Minibinder substitutions against a putative molybdenum carrier from Pseudomonas

The surface that the binder covers is made of the target's beta strands, the helices beside them and the loops near both ends of its chain. The target is a putative molybdenum carrier from Pseudomonas, possibly a single domain of it, and the binder is an 89-residue minibinder.

Target sequence: MNIQRIISGGQAGVDRAALDFAIARQIPHGGWCPAGRRAADGVLDARYQLQETESSGYRQRTKRNVRDADATLIIYRDRLEGGSLLTRDLTIRHGKPLLCCR

Starting binder sequence: DDVEFIFADFPKRKDGKPTLNVTEGEIDDIESVERILEQIEELKDSPIGKQLFRLIFAILLAAAKRKGNDKLRDFVKRKSKEFDEEDEQ

The two are predicted to dock like this:
């Protein structure tokens, strides 16, 4: 079984790299981003096919991305904090597969 | 220890489109990259594992570029090329 769709919140860094990878490999991509298509480096480019949550914060889109995926990959170095911690906790609550790389 | 692996049992969906959510972390040194690659080494001979390796290389490369860490960038590039060459055999 292959991964057939990759989603993220579109944030600068890991989230964005996952979408760029999907686009380059012609893998369908998507996900939820904050209202206004917000990211740390500005407004998300239209090439990223992301849906906007009602909130301009990051919490709502994080919850929806966990909900809409079959599995979640978290890559972290020291400890899970902020959005990454929320993502892990929600994935576990939904009983979904999780890969955490440290 | 540092990898909580679940993909061996990637569930079949009714609509048939297995979907992966990817979320951010921070990786900024060669030692951390080596640990990740060692922990997922057993997956490299399966189609989903090969996809995961390539995704992780892309993520690590982007992280190295964002941090301006040329040593890490070059290390990740070399490992990615070695993986691609093995796969082409």
């Amino acid at each position: 079984m292959n991964i057939q769709r990759i989603i993220s919140g579109g944030q600068a860094g890991v989230d964005r790299a996952a979408l760029d990878f999907a686009i380059a490999r012609q893998i369908p991509h998507g996900g939820w981003c904050p209202a206004g298509r917000r990211a740390a480096d500005g407004v998300l480019d239209a090439r990223y096919q992301l849906q906007e949550t009602e909130s301009s914060g990051y919490r709502q889109r994080t919850k929806r991305n966990v909900r809409d995926a079959d599995a979640t990959l978290i890559i972290y170095r020291d400890r899970l904090e902020g959005g990454s911690l929320l993502t892990r906790d929600l994935t576990i609550r939904h009983g979904k597969p999780l890969l955490c790389c440290r | 220890d540092d990898v909580e692996f679940i993909f061996a049992d990637f569930p079949k969906r009714k609509d048939g489109k297995p979907t992966l959510n990817v979320t951010e972390g921070e990786i900024d040194d060669i030692e951390s990259v080596e640990r990740i690659l060692e922990q997922i080494e057993e997956l490299k001979d399966s189609p989903i594992g090969k996809q995961l390796f390539r995704l992780i290389f892309a993520i690590l490369l982007a992280a190295a570029k964002r941090k301006g860490n040329d040593k890490l960038r070059d290390f990740v590039k070399r490992k990615s090329k070695e993986f691609d060459e093995e796969d082409e055999q």

All structures and effects on binding here are computational calls on a modelled interface, not measurements. Each mutant is built on the best design so far, called the reference, and compared with it. Substitutions are carried forward only when a mutant becomes the new reference. Residues belong to the binder unless marked as the target's.

p.Pro18Ala + p.Gly25Lys versus the reference: predicted to be weaker. In the starting design, Pro18 of the second strand rests against target Met1 and Gln4, and Gly25, just past that strand, makes a backbone hydrogen bond with target Ile75. The mutant cannot be placed reliably on the target, so its contacts offer no explanation.

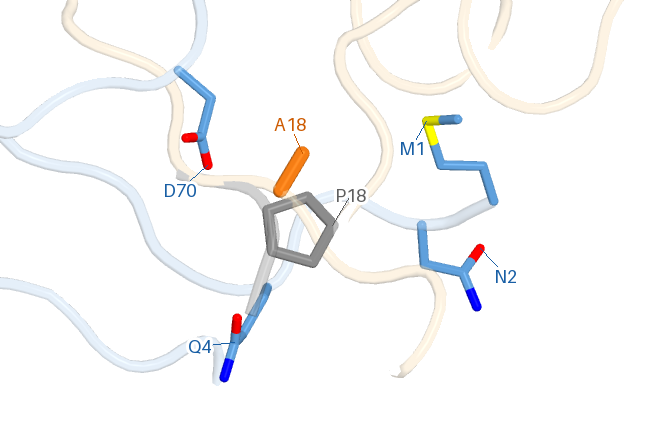
Position 18 in p.Pro18Ala near target Met1, Asn2, Gln4 and Asp70, with the old side chain in gray, the new one in orange and target residues in blue. Dashes in these pictures mark polar contacts in a single prediction; only those that persist from model to model count as bonds in the text.

The p.Thr23Pro + p.Gln51Arg mutant looks like a large step backward in the prediction. Thr23 pairs its backbone with target Leu73, while Gln51, in the second helix, hydrogen-bonds to the backbone of target Ile3. Again no trustworthy binding arrangement emerges. Proline has no amide hydrogen and may disrupt the strand pairing, though Arg51 could also contribute.

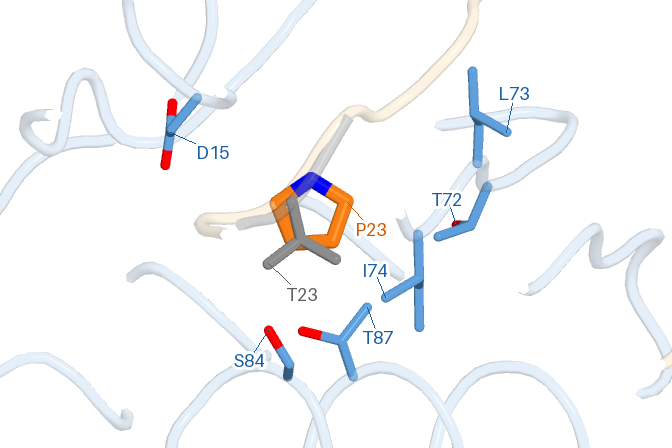
p.Thr23Pro beside target Leu73, Ile74 and Thr87.

For p.Gly16Arg + p.Pro18Ile + p.Glu24Gly, the computed effect is strongly favorable for binding. Gly16 only grazes target Gln4, whereas Arg16 makes a backbone bond with target Asn2. Ile18 keeps the backbone bonds of proline, adds one to target Asn2 and lies against target Met1, Ile3 and Asp70. Gly24 gives up contact with target Val14 and Ser84 but still bonds to target Asp15, and neighboring Gly25 gains a backbone bond with target Val14. Better backbone pairing at both ends of the strand probably explains the gain. All three substitutions enter the reference.

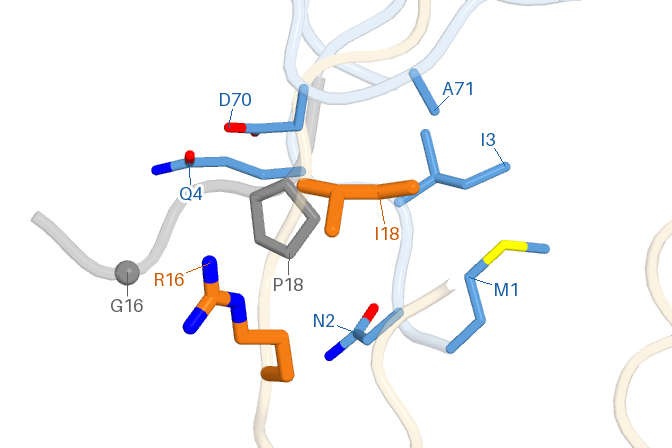
p.Pro18Ile and p.Gly16Arg with target Met1, Asn2, Ile3, Gln4 and Asp70.

The takeaway for p.Gly25Phe + p.Ile59Leu + p.Arg66Met is that predicted binding deteriorates. Phe25 keeps the backbone bond with target Ile75 but loses the one with target Val14. In the second helix, Leu59 shifts from target Ile75 toward target Val14 and Ala17. Methionine at 66 relieves a like-charge approach to target Arg16, but cannot replace the salt bridge to target Asp20 or the hydrogen bond to target Tyr48. The lost polar bonds are a plausible cause.

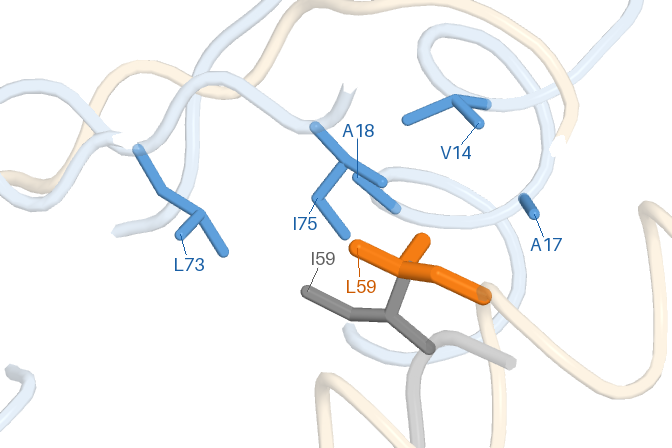
p.Ile59Leu among target Val14, Ala17, Ala18 and Ile75.

p.Ala58Gly + p.Ala63Asp versus the reference: about equivalent in the model. Both sites lie in the second helix. Removing the methyl group at 58 leaves little contact with target Phe21, which Ala62 now touches. Asp63 reaches target Gly13 and Ala17, where alanine hardly makes contact, while Arg66 loses its bonds to target Asp20 and Tyr48. Gains and losses may cancel, and the reference is unchanged.

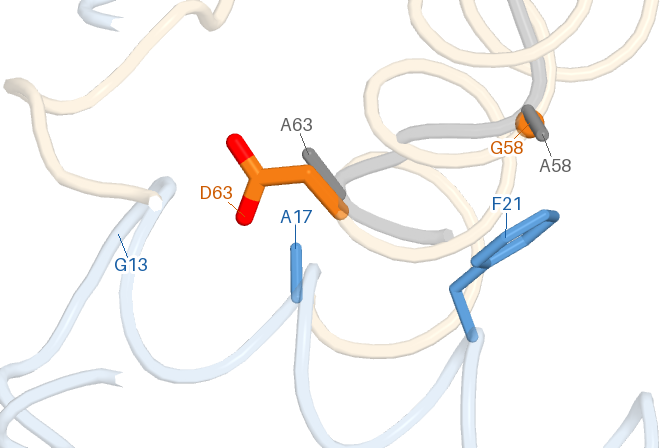
p.Ala63Asp and p.Ala58Gly facing target Gly13, Ala17 and Phe21.

The p.Ile6Trp + p.Ile36Gln + p.Ala63Ile mutant looks like a step backward in modelled binding. In the first strand, Trp6 lies on target Pro97 and Leu98 but lacks the backbone bond that Ile6 makes to target Leu98. Gln36, in the first helix, stays against target Arg102 and adds a bond to the backbone of target Tyr76, and Ile63 reaches target Gly13 and Val14. Meanwhile Gly24 and Gly25 lose their bonds to target Asp15 and Val14. The added side-chain contact apparently does not repay the lost backbone bonds.

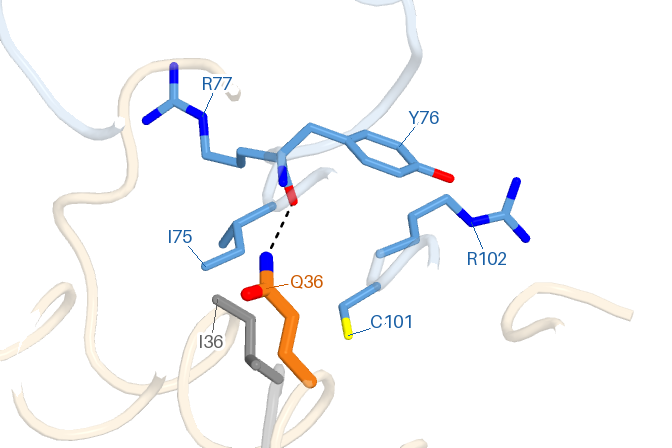
p.Ile36Gln near target Tyr76, Cys101 and Arg102.

For p.Ile6Gln + p.Arg13Leu + p.Thr23Ile, the predicted effect is favorable for binding. Gln6 moves its backbone bond from target Leu98 to target Cys100. In the loop between the strands, Leu13 settles on target Met1 and Pro97, a nonpolar patch that arginine scarcely uses. Ile23 forfeits threonine's hydrogen bond to target Asp15 but keeps the strand pairing and fits against target Asp15, Ile74, Gly83 and Thr87. Greater hydrophobic burial is a likely benefit, although no single substitution can be credited. This mutant becomes the reference.

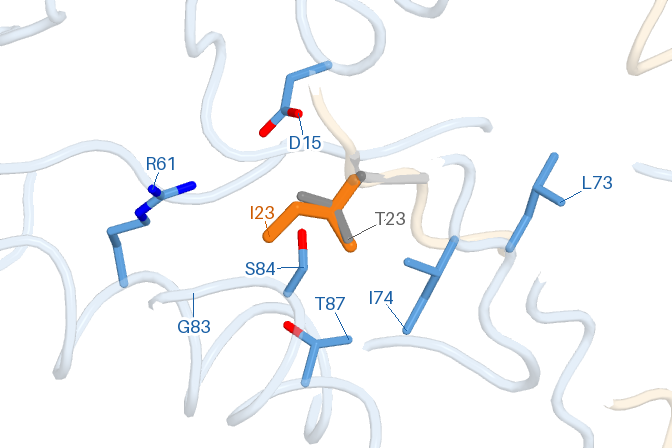
p.Thr23Ile surrounded by target Asp15, Ile74, Gly83, Ser84 and Thr87.

With p.Lys14Ala + p.Val22Leu, the takeaway is that computed binding holds steady. Loop residue 14 bonds to target Met1 through its backbone, which alanine does just as lysine does. Leu22, like valine, pairs with target Ile7 and touches target Ala18 and Leu73, so this site seems to have room for a slightly larger aliphatic group. Neither substitution is kept.

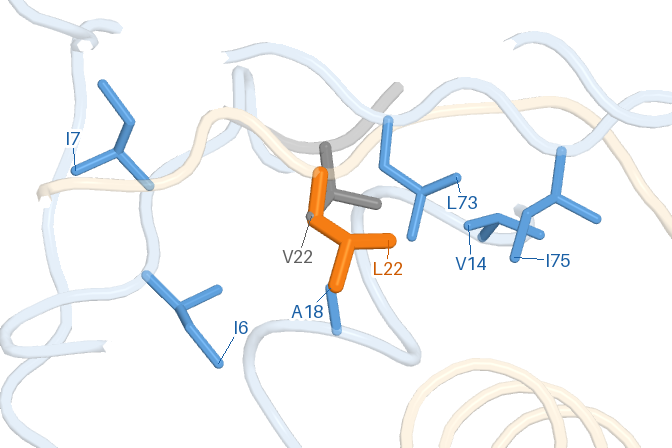
p.Val22Leu beside target Ile7, Ala18 and Leu73.

p.Asn21Ala + p.Gly24Asn versus the reference: predicted to be much weaker. Asn21, in the middle of the second strand, contacts target Ile7, Asn65 and Thr72 and hydrogen-bonds to the last of these. Alanine retains only the backbone pairing and the contact with target Ile7. Asn24 adds bonds to target Val14 and Ser84, yet these bring no net benefit. Lost polar packing at 21 and crowding at 24 are both possible causes.

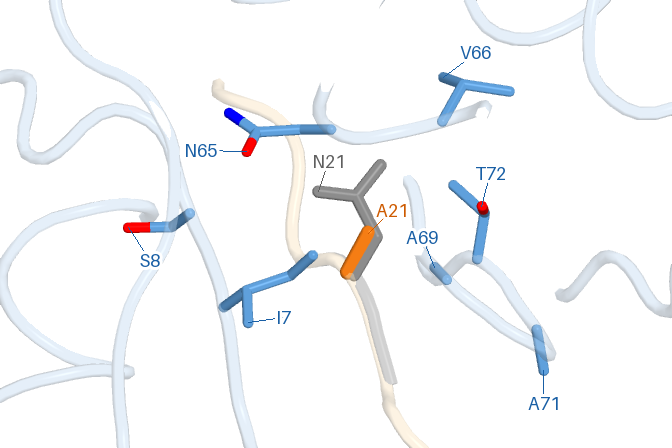
p.Asn21Ala with target Ile7, Asn65, Ala71 and Thr72.

The p.Gln39Ser + p.Ala58Gly mutant looks like an improvement in predicted binding. Ser39, in the first helix, keeps the hydrogen bond to the backbone of target Arg102 without glutamine's packing against that residue. Gly58 again largely withdraws from target Phe21, and Ile23 picks up target Ser84. The contacts do not clearly account for the gain. Both substitutions pass into the reference.

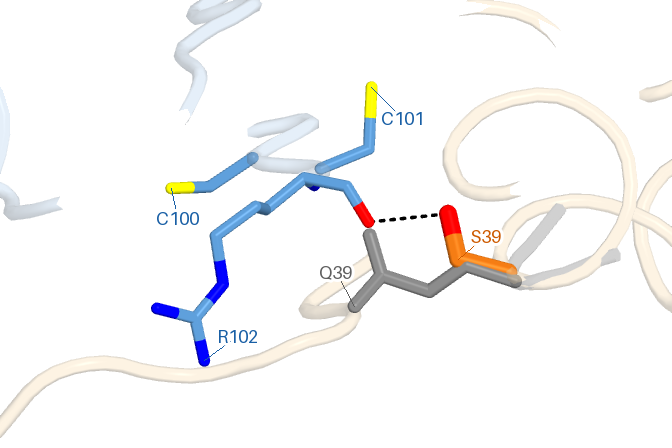
p.Gln39Ser next to target Cys100, Cys101 and Arg102.

For p.Val3Asp + p.Arg16Gln + p.Gly24Ser, the modelled effect is strongly unfavorable for binding. Near the binder's amino terminus, Asp3 gains a salt bridge with target Arg88, while Asp2 loses hold of target Arg79 and Leu80. Gln16 keeps its backbone bond but, being neutral, loses the salt bridge that Arg16 makes with target Asp70 in the reference. Ser24 presses against target Val14 and Ile75, and Ile23 loses contact with target Asp15, which hints that even a small side chain at 24 disturbs the fit.

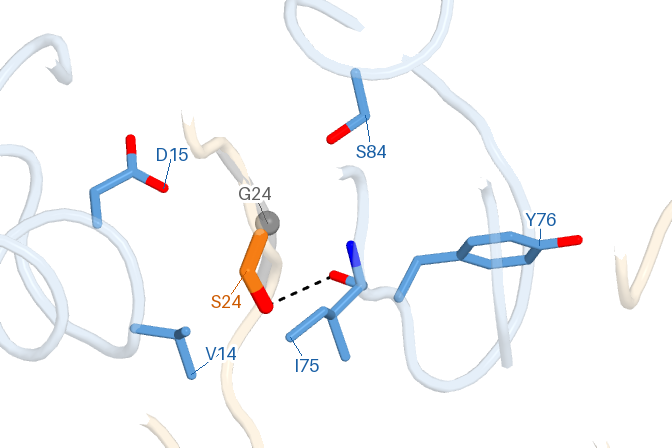
p.Gly24Ser near target Val14, Asp15 and Ile75.

The takeaway for p.Ile23His + p.Gly24Val is that binding is expected to deteriorate. His23 preserves the strand pairing and bonds to the backbone of target Ser84, but no longer touches target Asp15 or Thr87. Val24 contacts target Val14 and loses the bond to target Asp15, and Gly25 loses its bond to target Val14. A flat polar ring and a branched neighbor seem to fit this end of the strand less well than isoleucine and glycine.

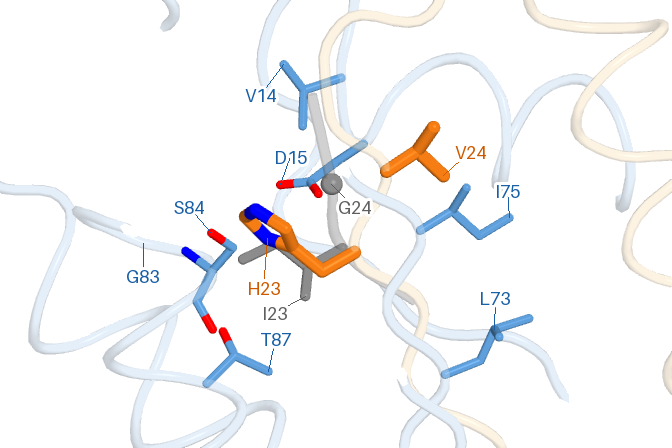
p.Ile23His and p.Gly24Val among target Val14, Asp15, Gly83, Ser84 and Thr87.

p.Phe10Leu + p.Ala63Asp versus the reference: computed to be weaker. From the loop after the first strand, the Phe10 ring spans target Met1, Ala71, Pro97, Leu98 and Leu99, whereas leucine holds no stable contact. Asp63 again reaches target Gly13 and Ala17. Since Asp63 also appears in an earlier neutral mutant, the vacated hydrophobic patch is the likelier cause.

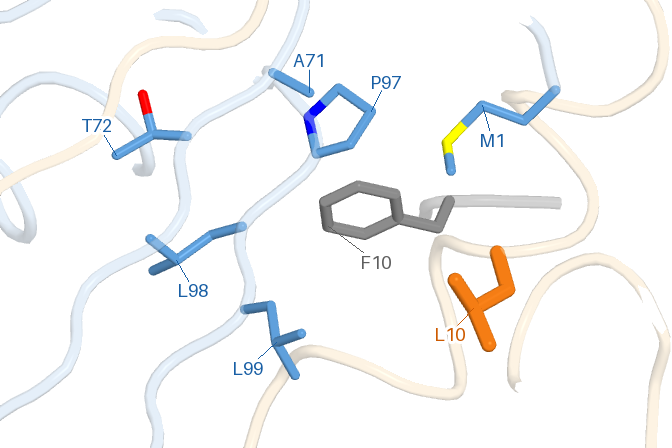
p.Phe10Leu facing target Met1, Ala71, Pro97, Leu98 and Leu99.

The p.Arg16Thr + p.Gly24Asn + p.Ile56Phe mutant looks like a large step backward in the model. Thr16 cannot form the salt bridge with target Asp70, and Asn24 places a side chain against target Val14. Phe56, in the second helix, extends isoleucine's contact with target Leu73 and Ile75 to target Leu99 and Cys101. Both Asn24 mutants fare very poorly, which casts suspicion on that residue without isolating it.

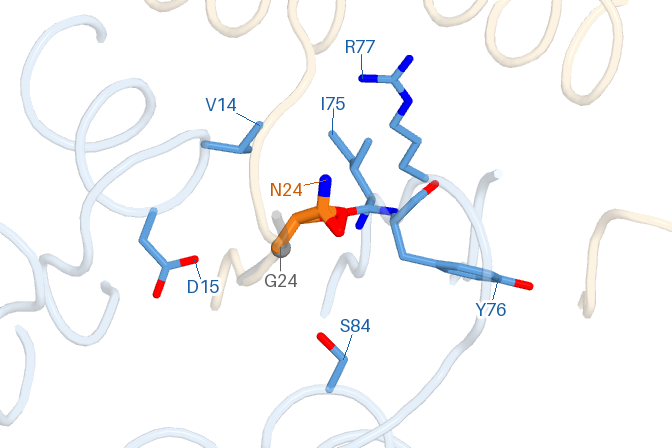
p.Gly24Asn beside target Val14, Asp15 and Ile75.

For p.Asp9Thr + p.Ile27Gln, the predicted effect is unfavorable for binding. Residue 9 touches target Pro97 in either form. In the loop before the first helix, Ile27 lies against target Tyr76 and Arg77, while Gln27 leaves them for target Ile75. Asp2 and Val3 also lose their bonds to the same target loop. A nonpolar residue at 27 may help hold this region together.

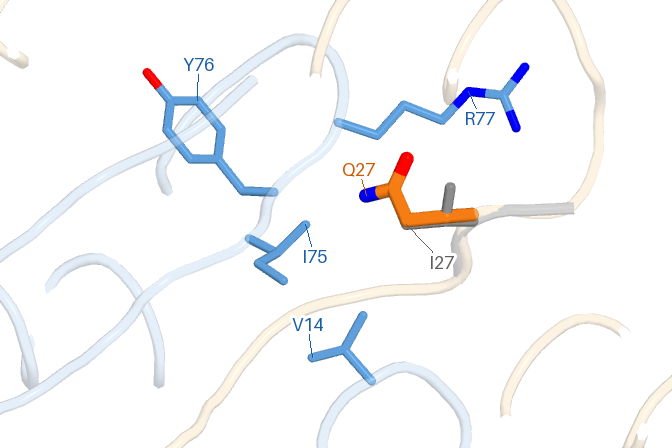
p.Ile27Gln with target Ile75, Tyr76 and Arg77.

With p.Arg16Gln + p.Val22Ile + p.Gly24Ser, the takeaway is that modelled binding deteriorates. Ile22 reproduces valine's contacts with target Ile7, Ala18 and Leu73. Gln16 again lacks the salt bridge to target Asp70, and Ser24 again meets target Val14 and Ile75. This recurring pair is the more probable cause, but the shares of its two members cannot be separated.

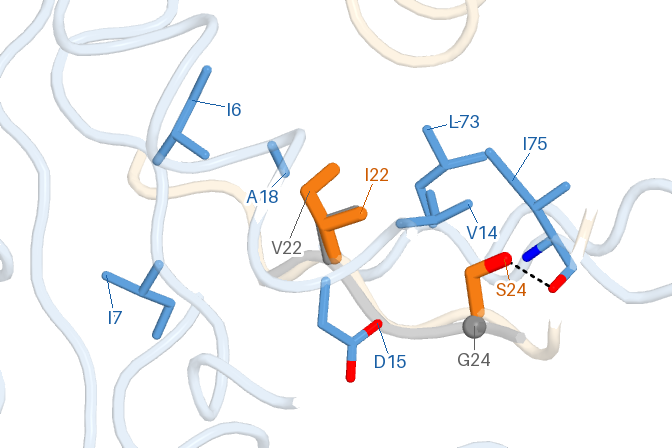
p.Val22Ile and p.Gly24Ser near target Ile7, Val14, Asp15, Ala18, Leu73 and Ile75.

p.Phe10Leu + p.Lys17Pro versus the reference: predicted to be weaker. Leu10 again fails to engage the target patch that phenylalanine covers. At the start of the second strand, Pro17 keeps lysine's contact with target Gln4 but loses target Asn2. A repeated decline with a different partner substitution strengthens the case for the aromatic ring at 10.

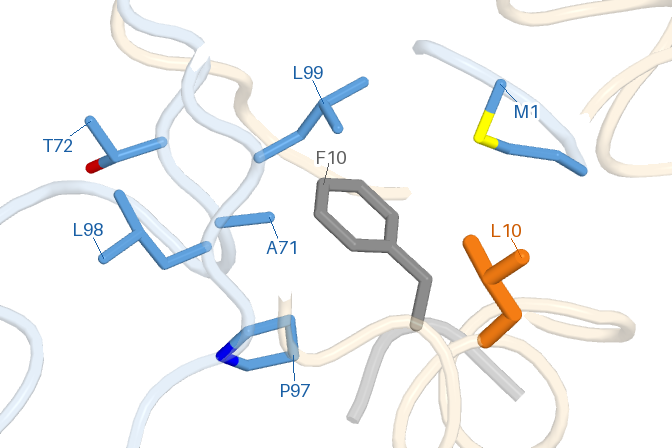
p.Phe10Leu opposite target Met1, Ala71, Pro97 and Leu99.

The p.Phe5Leu + p.Ile23Val + p.Ile36Glu mutant looks like a step backward in computed binding. Leu5, in the first strand, loses phenylalanine's contact with target Leu99. Val23 keeps the backbone pairing, but its shorter side chain reaches only target Thr87. Glu36 trades target Ile75 for target Tyr76 and Cys101 and a bond to the backbone of target Arg77. Each substitution removes nonpolar contact, which may explain the result.

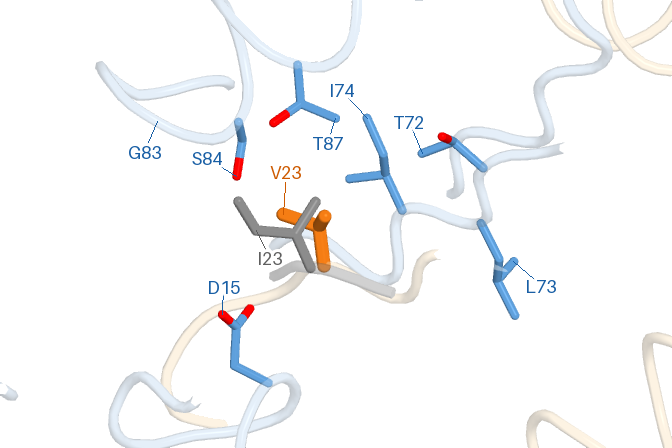
p.Ile23Val with target Asp15, Ile74, Gly83, Ser84 and Thr87.

The best design overall carries p.Ile6Gln + p.Arg13Leu + p.Gly16Arg + p.Pro18Ile + p.Thr23Ile + p.Glu24Gly + p.Gln39Ser + p.Ala58Gly. It is predicted to bind far better than the starting design, and its interface is modelled with confidence.

Final binder sequence: DDVEFQFADFPKLKDRKITLNVIGGEIDDIESVERILESIEELKDSPIGKQLFRLIFGILLAAAKRKGNDKLRDFVKRKSKEFDEEDEQ

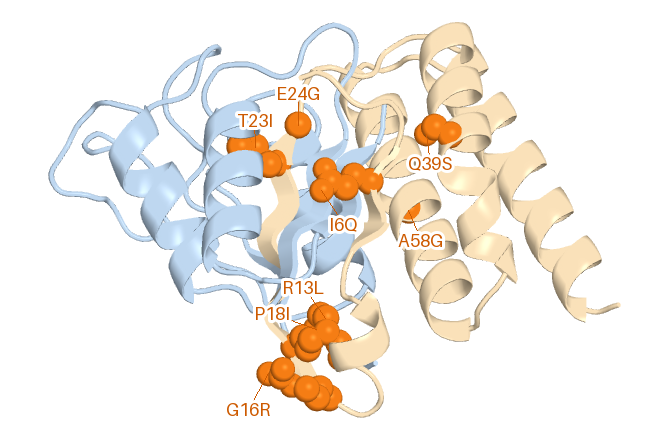
The whole final complex, with the target in pale blue, the binder in pale orange and the side chains that differ from the start as orange spheres.

The predictions favor a binder whose residues 16 to 25 make backbone bonds with target Asn2 to Ile7 and with target Asp70 to Ile75, while its first strand pairs with target Leu98 to Cys100. The preferred side chains are arginine at 16 for target Asp70, isoleucine at 18 and 23, asparagine at 21 for target Asn65 and Thr72, and an aliphatic residue at 22. Nonpolar cover is also favored, with phenylalanine at 5 and 10 and leucine at 13 over the patch around target Met1, Pro97 and Leu99, and isoleucine at 27 and 36 near target Ile75 to Arg77.

Glycine is preferred at 24 and 25, since every mutant that replaces it at either position is predicted to bind more weakly, even when it gains hydrogen bonds. The predictions also argue against proline within the second strand, leucine in place of either of those phenylalanines, and polar residues at 27 or 36. Because every mutant combines substitutions, each of these preferences is an inference, and those supported by several mutants are the firmest.